The target was a Cache domain-containing protein from Betaproteobacteria.

Target sequence: MKSLVLLSAMLALSAGPAFAGEKDDATRMVNEAAAAAAKDKNGTVAEIGNKGGRFVKGEVYVFAYDLGGTMVAHPINPKLIGKNLLEVPDADGKLFRKDIISGVTATGAATVRYKYKNPKSGAVEEKVTHCKKAADLAICAGYYE

Starting binder sequence: MRRRDRELRRFYRLAAELFQSAEFSDNEKEARRLLREFLKVVRRIFPGDRRAARRIREEMREILRELSSSGDHLDVAFKFYRLFKRDFLKGAR

The predicted pose of the binder on its target:
Amino acid sequence: MKSLVLLSAMLALSAGPAFAGEKDDATRMVNEAAAAAAKDKNGTVAEIGNKGGRFVKGEVYVFAYDLGGTMVAHPINPKLIGKNLLEVPDADGKLFRKDIISGVTATGAATVRYKYKNPKSGAVEEKVTHCKKAADLAICAGYYE
Amino acid sequence: MRRRDRELRRFYRLAAELFQSAEFSDNEKEARRLLREFLKVVRRIFPGDRRAARRIREEMREILRELSSSGDHLDVAFKFYRLFKRDFLKGAR
């Protein structure tokens, strides 16, 4: 009975978590990066920028802004680092990066929805980005719906 | 009415596409196509001010010429977006 229950629990955990979607990955990775940044801000910024590191998984990746809205870490597109795109809208005119910084500053977290090109499909799709404040950064990851 | 809103929505779609194209690639041909589409929208928003429209077109042609020598199309996209903010969104919001 004890061994069978342990095997069933382990099997269920292995099967269930392995089916977690990009939303769960984005949430988990933001929480992990925020916790790491609270301990070592500069080391975490460098780790977020590492395309081969733990903060990139499939289409989900962590990126970070300072609280002025300047990109400080991006694993996929390093030419964004040092750019401030707060005033650049999505396809519907939404200043979603402004909403990120405002929400993170006000409550420590933000979840924003906006139109963004999915590089995998080549199409403009609805993207959901979750952000958390840590070490005076907005630490973010998004997924497409 | 909804005509101005429709043209502003077109403008925002083109702006987002231009920045995202510059973000993911430095594809000069795609950037030129998008900037030409911007010119069509600009004409539809301000049809009655020929001198302003001509000045805006000349500035946009200068931005288009810069694409050939630019190593970073995001910088070019920012120049275009600042032109739009100055001339089309002044007093907006």

All structures and binding outcomes described here were computed, not measured experimentally.

The first mutant combined F24Q and L74I. In the starting binder, F24 on helix 1 lay against the target's Y116 and P119, and L74 on helix 4 against its K79 and K83. Predicted affinity increased, and this mutant became the template, the design on which further mutations were made. Q24 kept the P119 contact and hydrogen-bonded to the backbone of target K117, while I74 also reached target L80. An amide can satisfy an exposed backbone as a phenyl ring cannot, though either mutation may have been responsible.

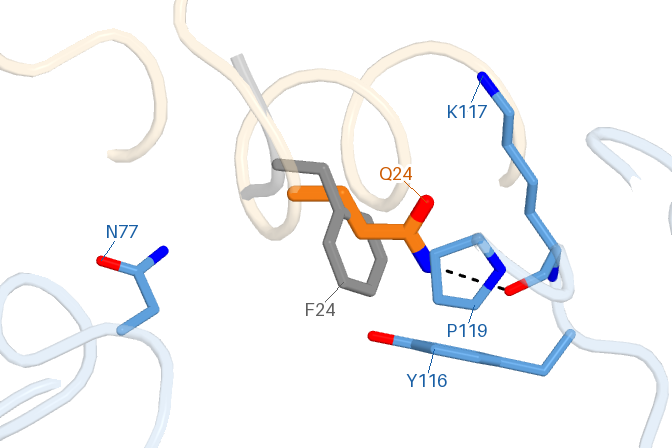
F24Q near target Y116, K117 and P119, with the old side chain gray, the new one orange and target residues blue. Only one of the repeated predictions is pictured each time, with dashes for its possible hydrogen bonds; the text counts only contacts that most of the models share.

F78M and Y81R altered helix 4, where F78 touched target L85 and V88, and Y81 rested on target P89 and hydrogen-bonded to the E87 backbone. Predicted binding was greatly reduced. M78 retained only L85, and R81 kept the hydrogen bond but lay against E87 instead of P89. Uncovering the nonpolar V88 and P89 was probably costly.

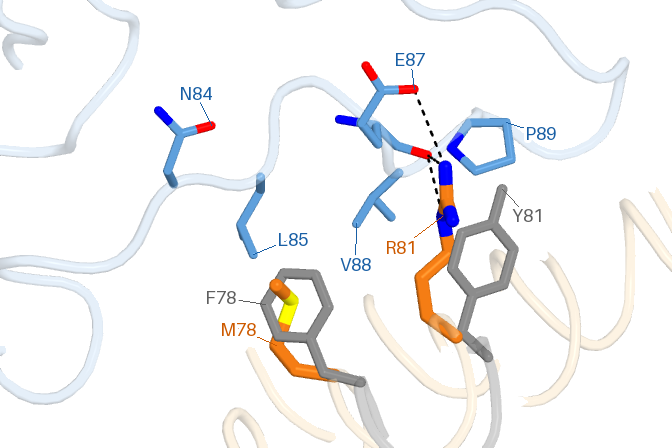
F78M and Y81R beside target L85, E87, V88 and P89.

The next mutant carried Q20E and L64V. Binder Q20 touched target Y116 and hydrogen-bonded to the K115 and K117 backbones, whereas L64 made no lasting contact. Predicted affinity decreased. E20 lost the K115 bond, perhaps because a carboxylate cannot donate a hydrogen bond, and V64 stayed off the interface.

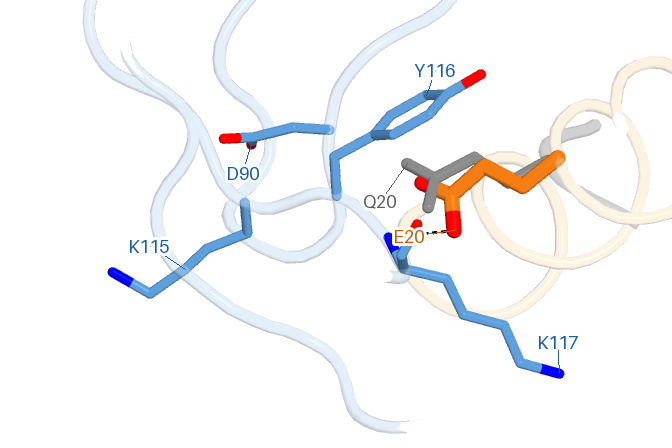
Q20E with target K115, Y116 and K117.

Q24E and D72V replaced the glutamine contacting target K117 and P119 and a loop aspartate paired with target K83. The result was a decrease in predicted affinity. E24 traded its contacts for a salt bridge to target K127, and V72 found no partner. The new ion pairing apparently did not repay these losses.

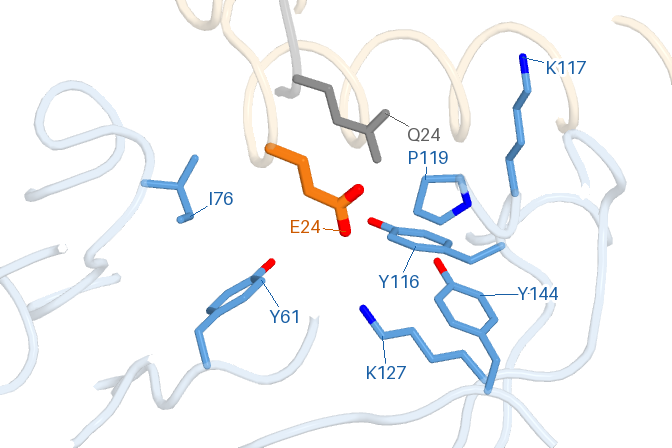
Q24E among target K117, P119 and K127.

Y12L was paired with Y81R, replacing two tyrosines that lay on target P89, with Y12 also touching G93. Predicted binding was reduced. L12 only grazed target A91, and R81 again settled against E87. Both rings had left the proline, suggesting that covering it mattered.

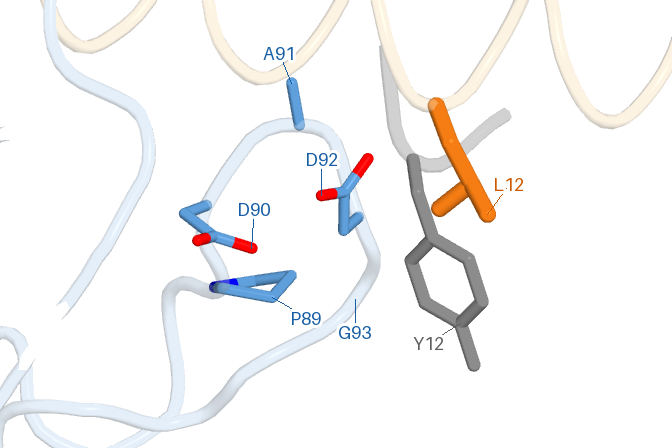
Y12L beside the target loop from P89 to G93.

E23Y and Q24E changed neighbors on helix 1. Binder E23 touched target L80, L85 and Y116, formed a salt bridge with R97, and hydrogen-bonded to Y116 and, through its own backbone, to N77. Q24 engaged target K117 and P119. Predicted affinity fell sharply. Y23 kept only L80, and E24 merely brushed P119. Dismantling both polar networks was the likely cause.

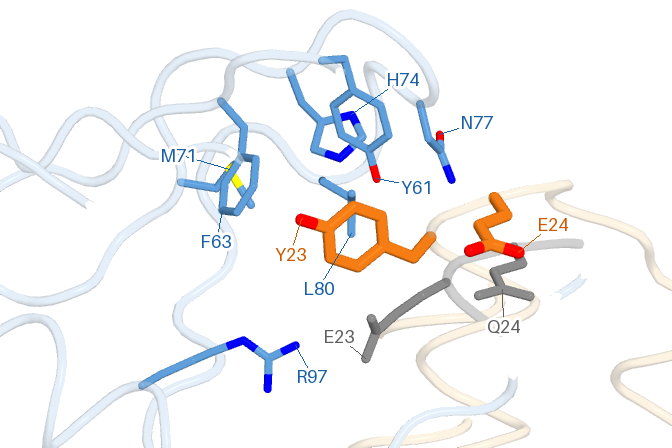
E23Y and Q24E near target N77, L80 and R97.

In A16N with F19Y, the residues replaced were an alanine against target D90 and A91 and a phenylalanine against target V88. A large decrease in predicted affinity followed. Y19 still touched V88, and N16 added contact with target Y116 and a hydrogen bond to the P89 backbone. However, binder Q20 and E23 lost interactions, so the larger, more polar side chains may have disturbed the seating of helix 1.

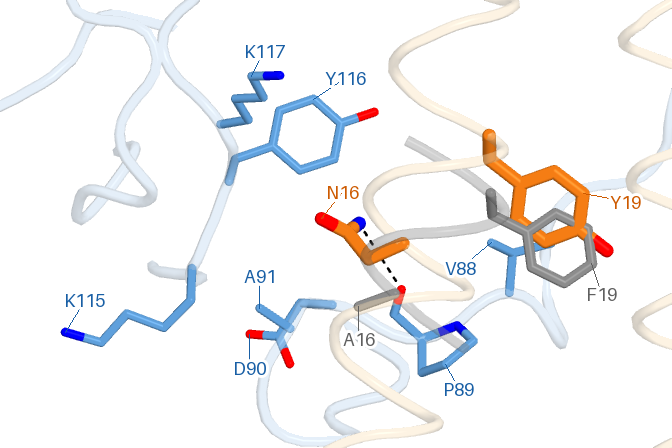
A16N and F19Y beside target V88, P89, D90, A91 and Y116.

A31L and F78Q changed a helix 2 residue away from the target and the ring that touched target L85 and V88. Predicted binding was improved, and both mutations entered the template. L31 remained outside the interface, while Q78 kept L85 and hydrogen-bonded to the backbone of target N84. That bond may have outweighed the lost V88 contact, although L31 could have helped through the binder's fold.

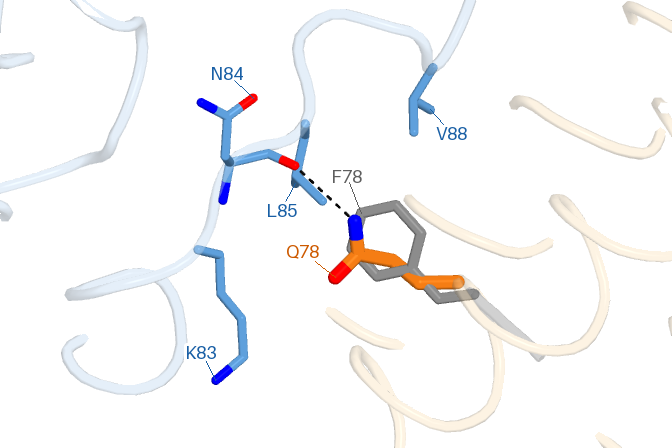
F78Q with target N84, L85 and V88.

F46L and Y81I replaced a noncontacting loop residue and the tyrosine on target P89. Predicted binding was essentially unchanged, and the template was kept. L46 made no contact, and I81 lay on target V88. Position 81 thus seemed to tolerate another side chain that covered this nonpolar patch.

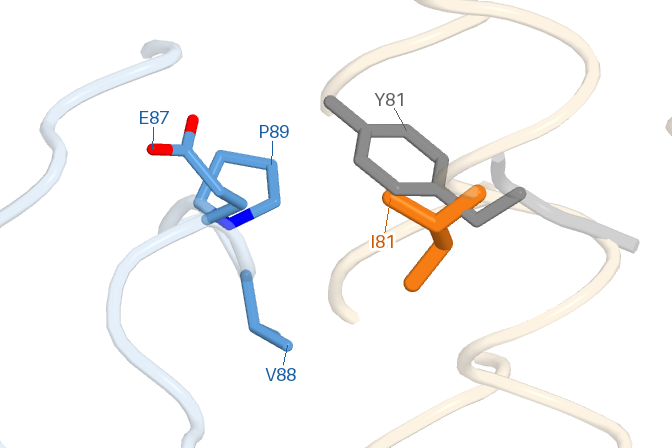
Y81I near target V88 and P89.

Next came Y12H and D26P. Binder Y12 touched target P89, D92 and G93, and D26, in a loop, formed a salt bridge with target K79. Predicted affinity increased, making this the new template. H12 kept a flat ring against P89 and G93, while P26 gave up the salt bridge. Proline may have stiffened the loop, but the contacts did not clearly explain the gain.

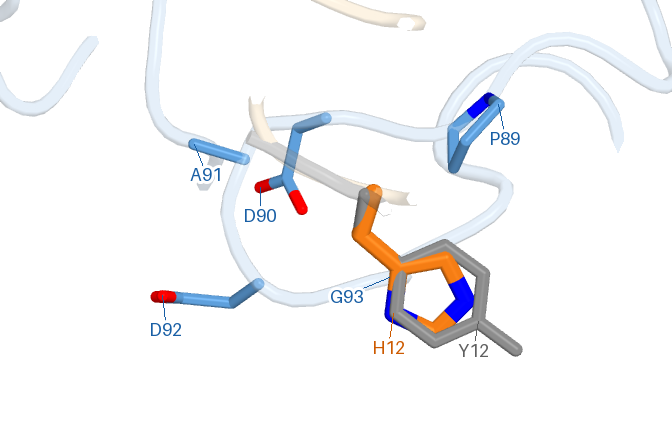
Y12H against target P89, D92 and G93.

E23M and Q78G replaced the glutamate bonded to target R97 and Y116 and the glutamine contacting target N84 and L85. This mutant showed reduced predicted binding. M23 retained target N77 and L80 but lost both side-chain bonds, and G78 had no steady contact. These losses, or glycine's tendency to weaken helices, could account for the result.

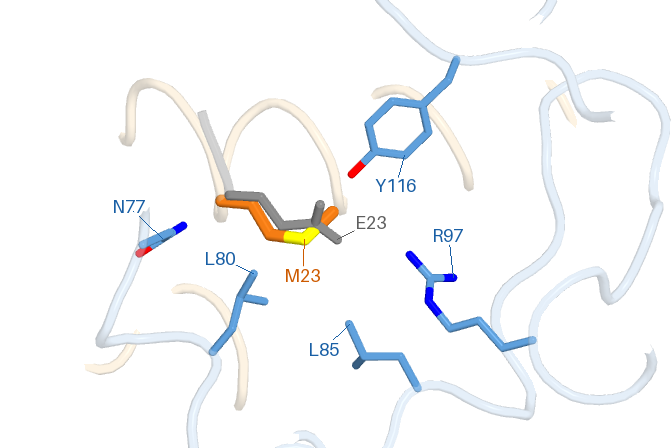
E23M among target N77, L80, R97 and Y116.

V76I and F84Y changed two helix 4 residues, neither in regular contact with the target. Predicted affinity decreased steeply. The replacements also stayed clear of the target, but binder Y81 lost its contact with target P89. An indirect effect on helix packing was possible.

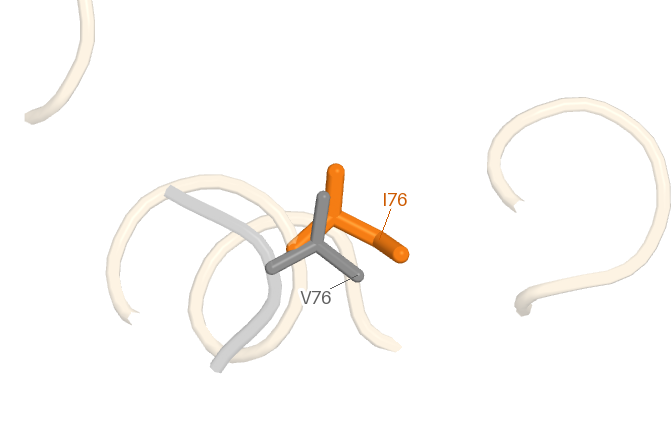
V76I, with no target residue close enough to be drawn.

F84Y was then combined with Q20E, at a position that touched target Y116 and K117 and bonded to the K117 backbone. Predicted binding was again greatly reduced. E20 preserved those interactions and Y84 made none, so their contacts offered no explanation. F84Y was common to two large losses, hinting that its hydroxyl suited the fold poorly, although it was never tested alone.

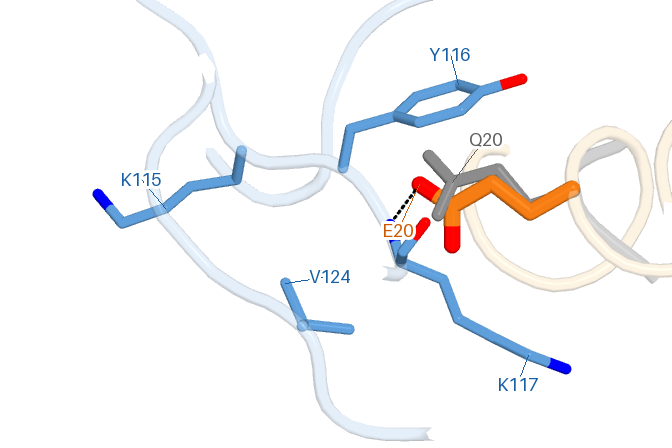
Q20E near target Y116, K117 and V124.

Another mutant joined Q20E, at the same Y116 and K117 site, to K85V, where the binder's lysine only skimmed target E87. Predicted affinity decreased. E20 kept its contacts, V85 had none, and binder E23 lost its salt bridge to target R97. All three mutants containing E20 had fared worse, which suggested a preference for the neutral amide despite nearby target lysines.

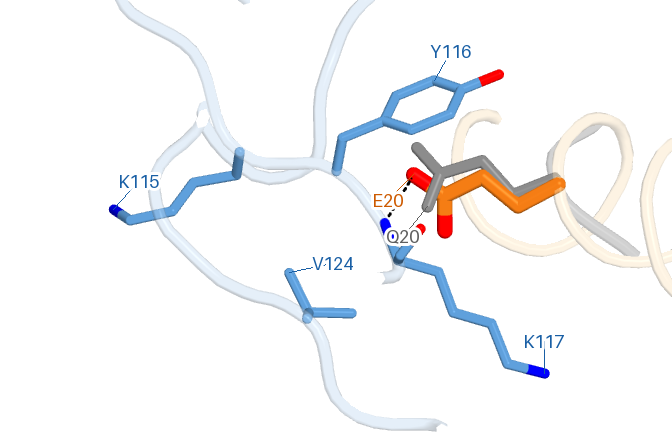
Q20E alongside target K115, Y116 and K117.

S68R and Q78L replaced a noncontacting helix 3 serine and the glutamine on target N84 and L85. There was no appreciable change in predicted affinity, and neither mutation was adopted. R68 stayed off the interface, and L78 kept L85 without the N84 hydrogen bond, while binder R82 gained a salt bridge to target E87. The hydrogen bond therefore appeared replaceable.

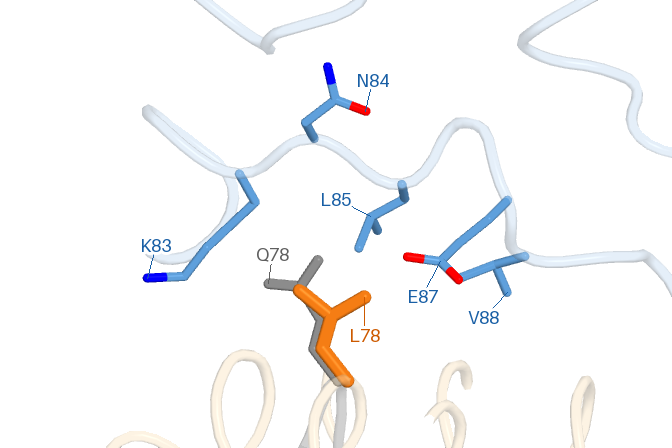
Q78L beside target N84 and L85.

F19L and E23D shortened two helix 1 side chains. F19 lay on target L85 and V88, and E23 engaged target N77, L80, R97 and Y116. Predicted binding was severely reduced. The binder could not be placed reliably, so new contacts could not be assigned. Leucine may have underfilled the nonpolar site, or aspartate may have fallen short of R97 and Y116.

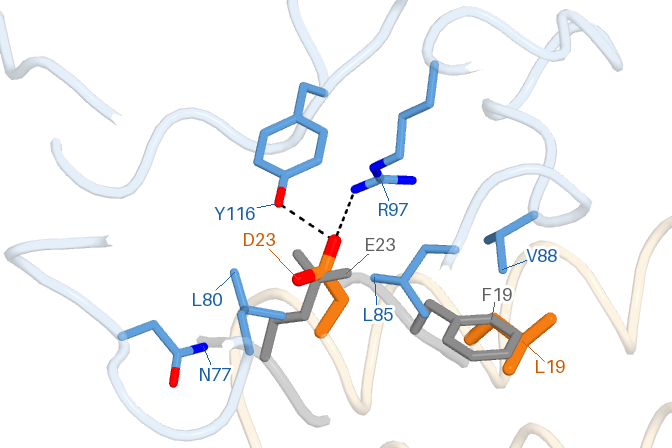
F19L and E23D with target L85, V88, R97 and Y116.

The best design carried Y12H, F24Q, D26P, A31L, L74I and F78Q. Its predicted affinity was far higher than that of the starting binder, and its interface was modelled with confidence.

Final binder sequence: MRRRDRELRRFHRLAAELFQSAEQSPNEKELRRLLREFLKVVRRIFPGDRRAARRIREEMREILRELSSSGDHIDVAQKFYRLFKRDFLKGAR

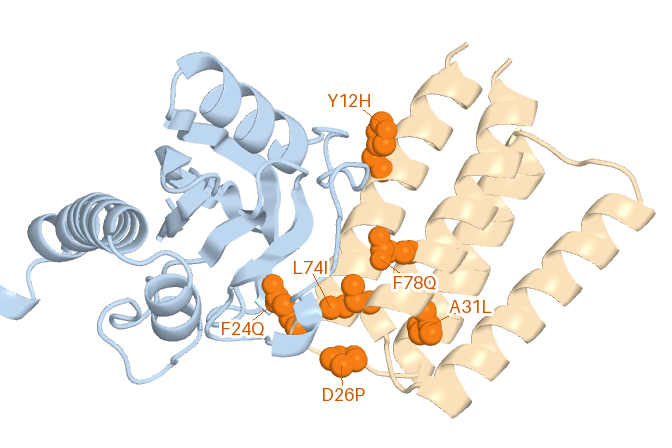
The final complex, with the target pale blue, the binder pale orange and side chains that differ from the start shown as orange spheres.

Because mutations came in pairs, individual preferences remained inferences. On helix 1, the predictions favored a ring at position 12 over target P89 and G93, a small alanine at 16 against D90 and A91, and phenylalanine at 19 on L85 and V88. They also favored neutral glutamines at 20 and 24 for the target's K117 backbone, and glutamate at 23 to reach its R97 and Y116.

In and just before helix 4, the favored arrangement was aspartate at 72 paired with target K83, isoleucine at 74 against K79, L80 and K83, glutamine or leucine at 78 on L85, and tyrosine or isoleucine at 81 on P89 or V88. The predictions argued against glutamate at binder positions 20 and 24, any tested replacement of A16, F19 or E23, arginine at 81, and tyrosine at 84, even though that position lay outside the interface.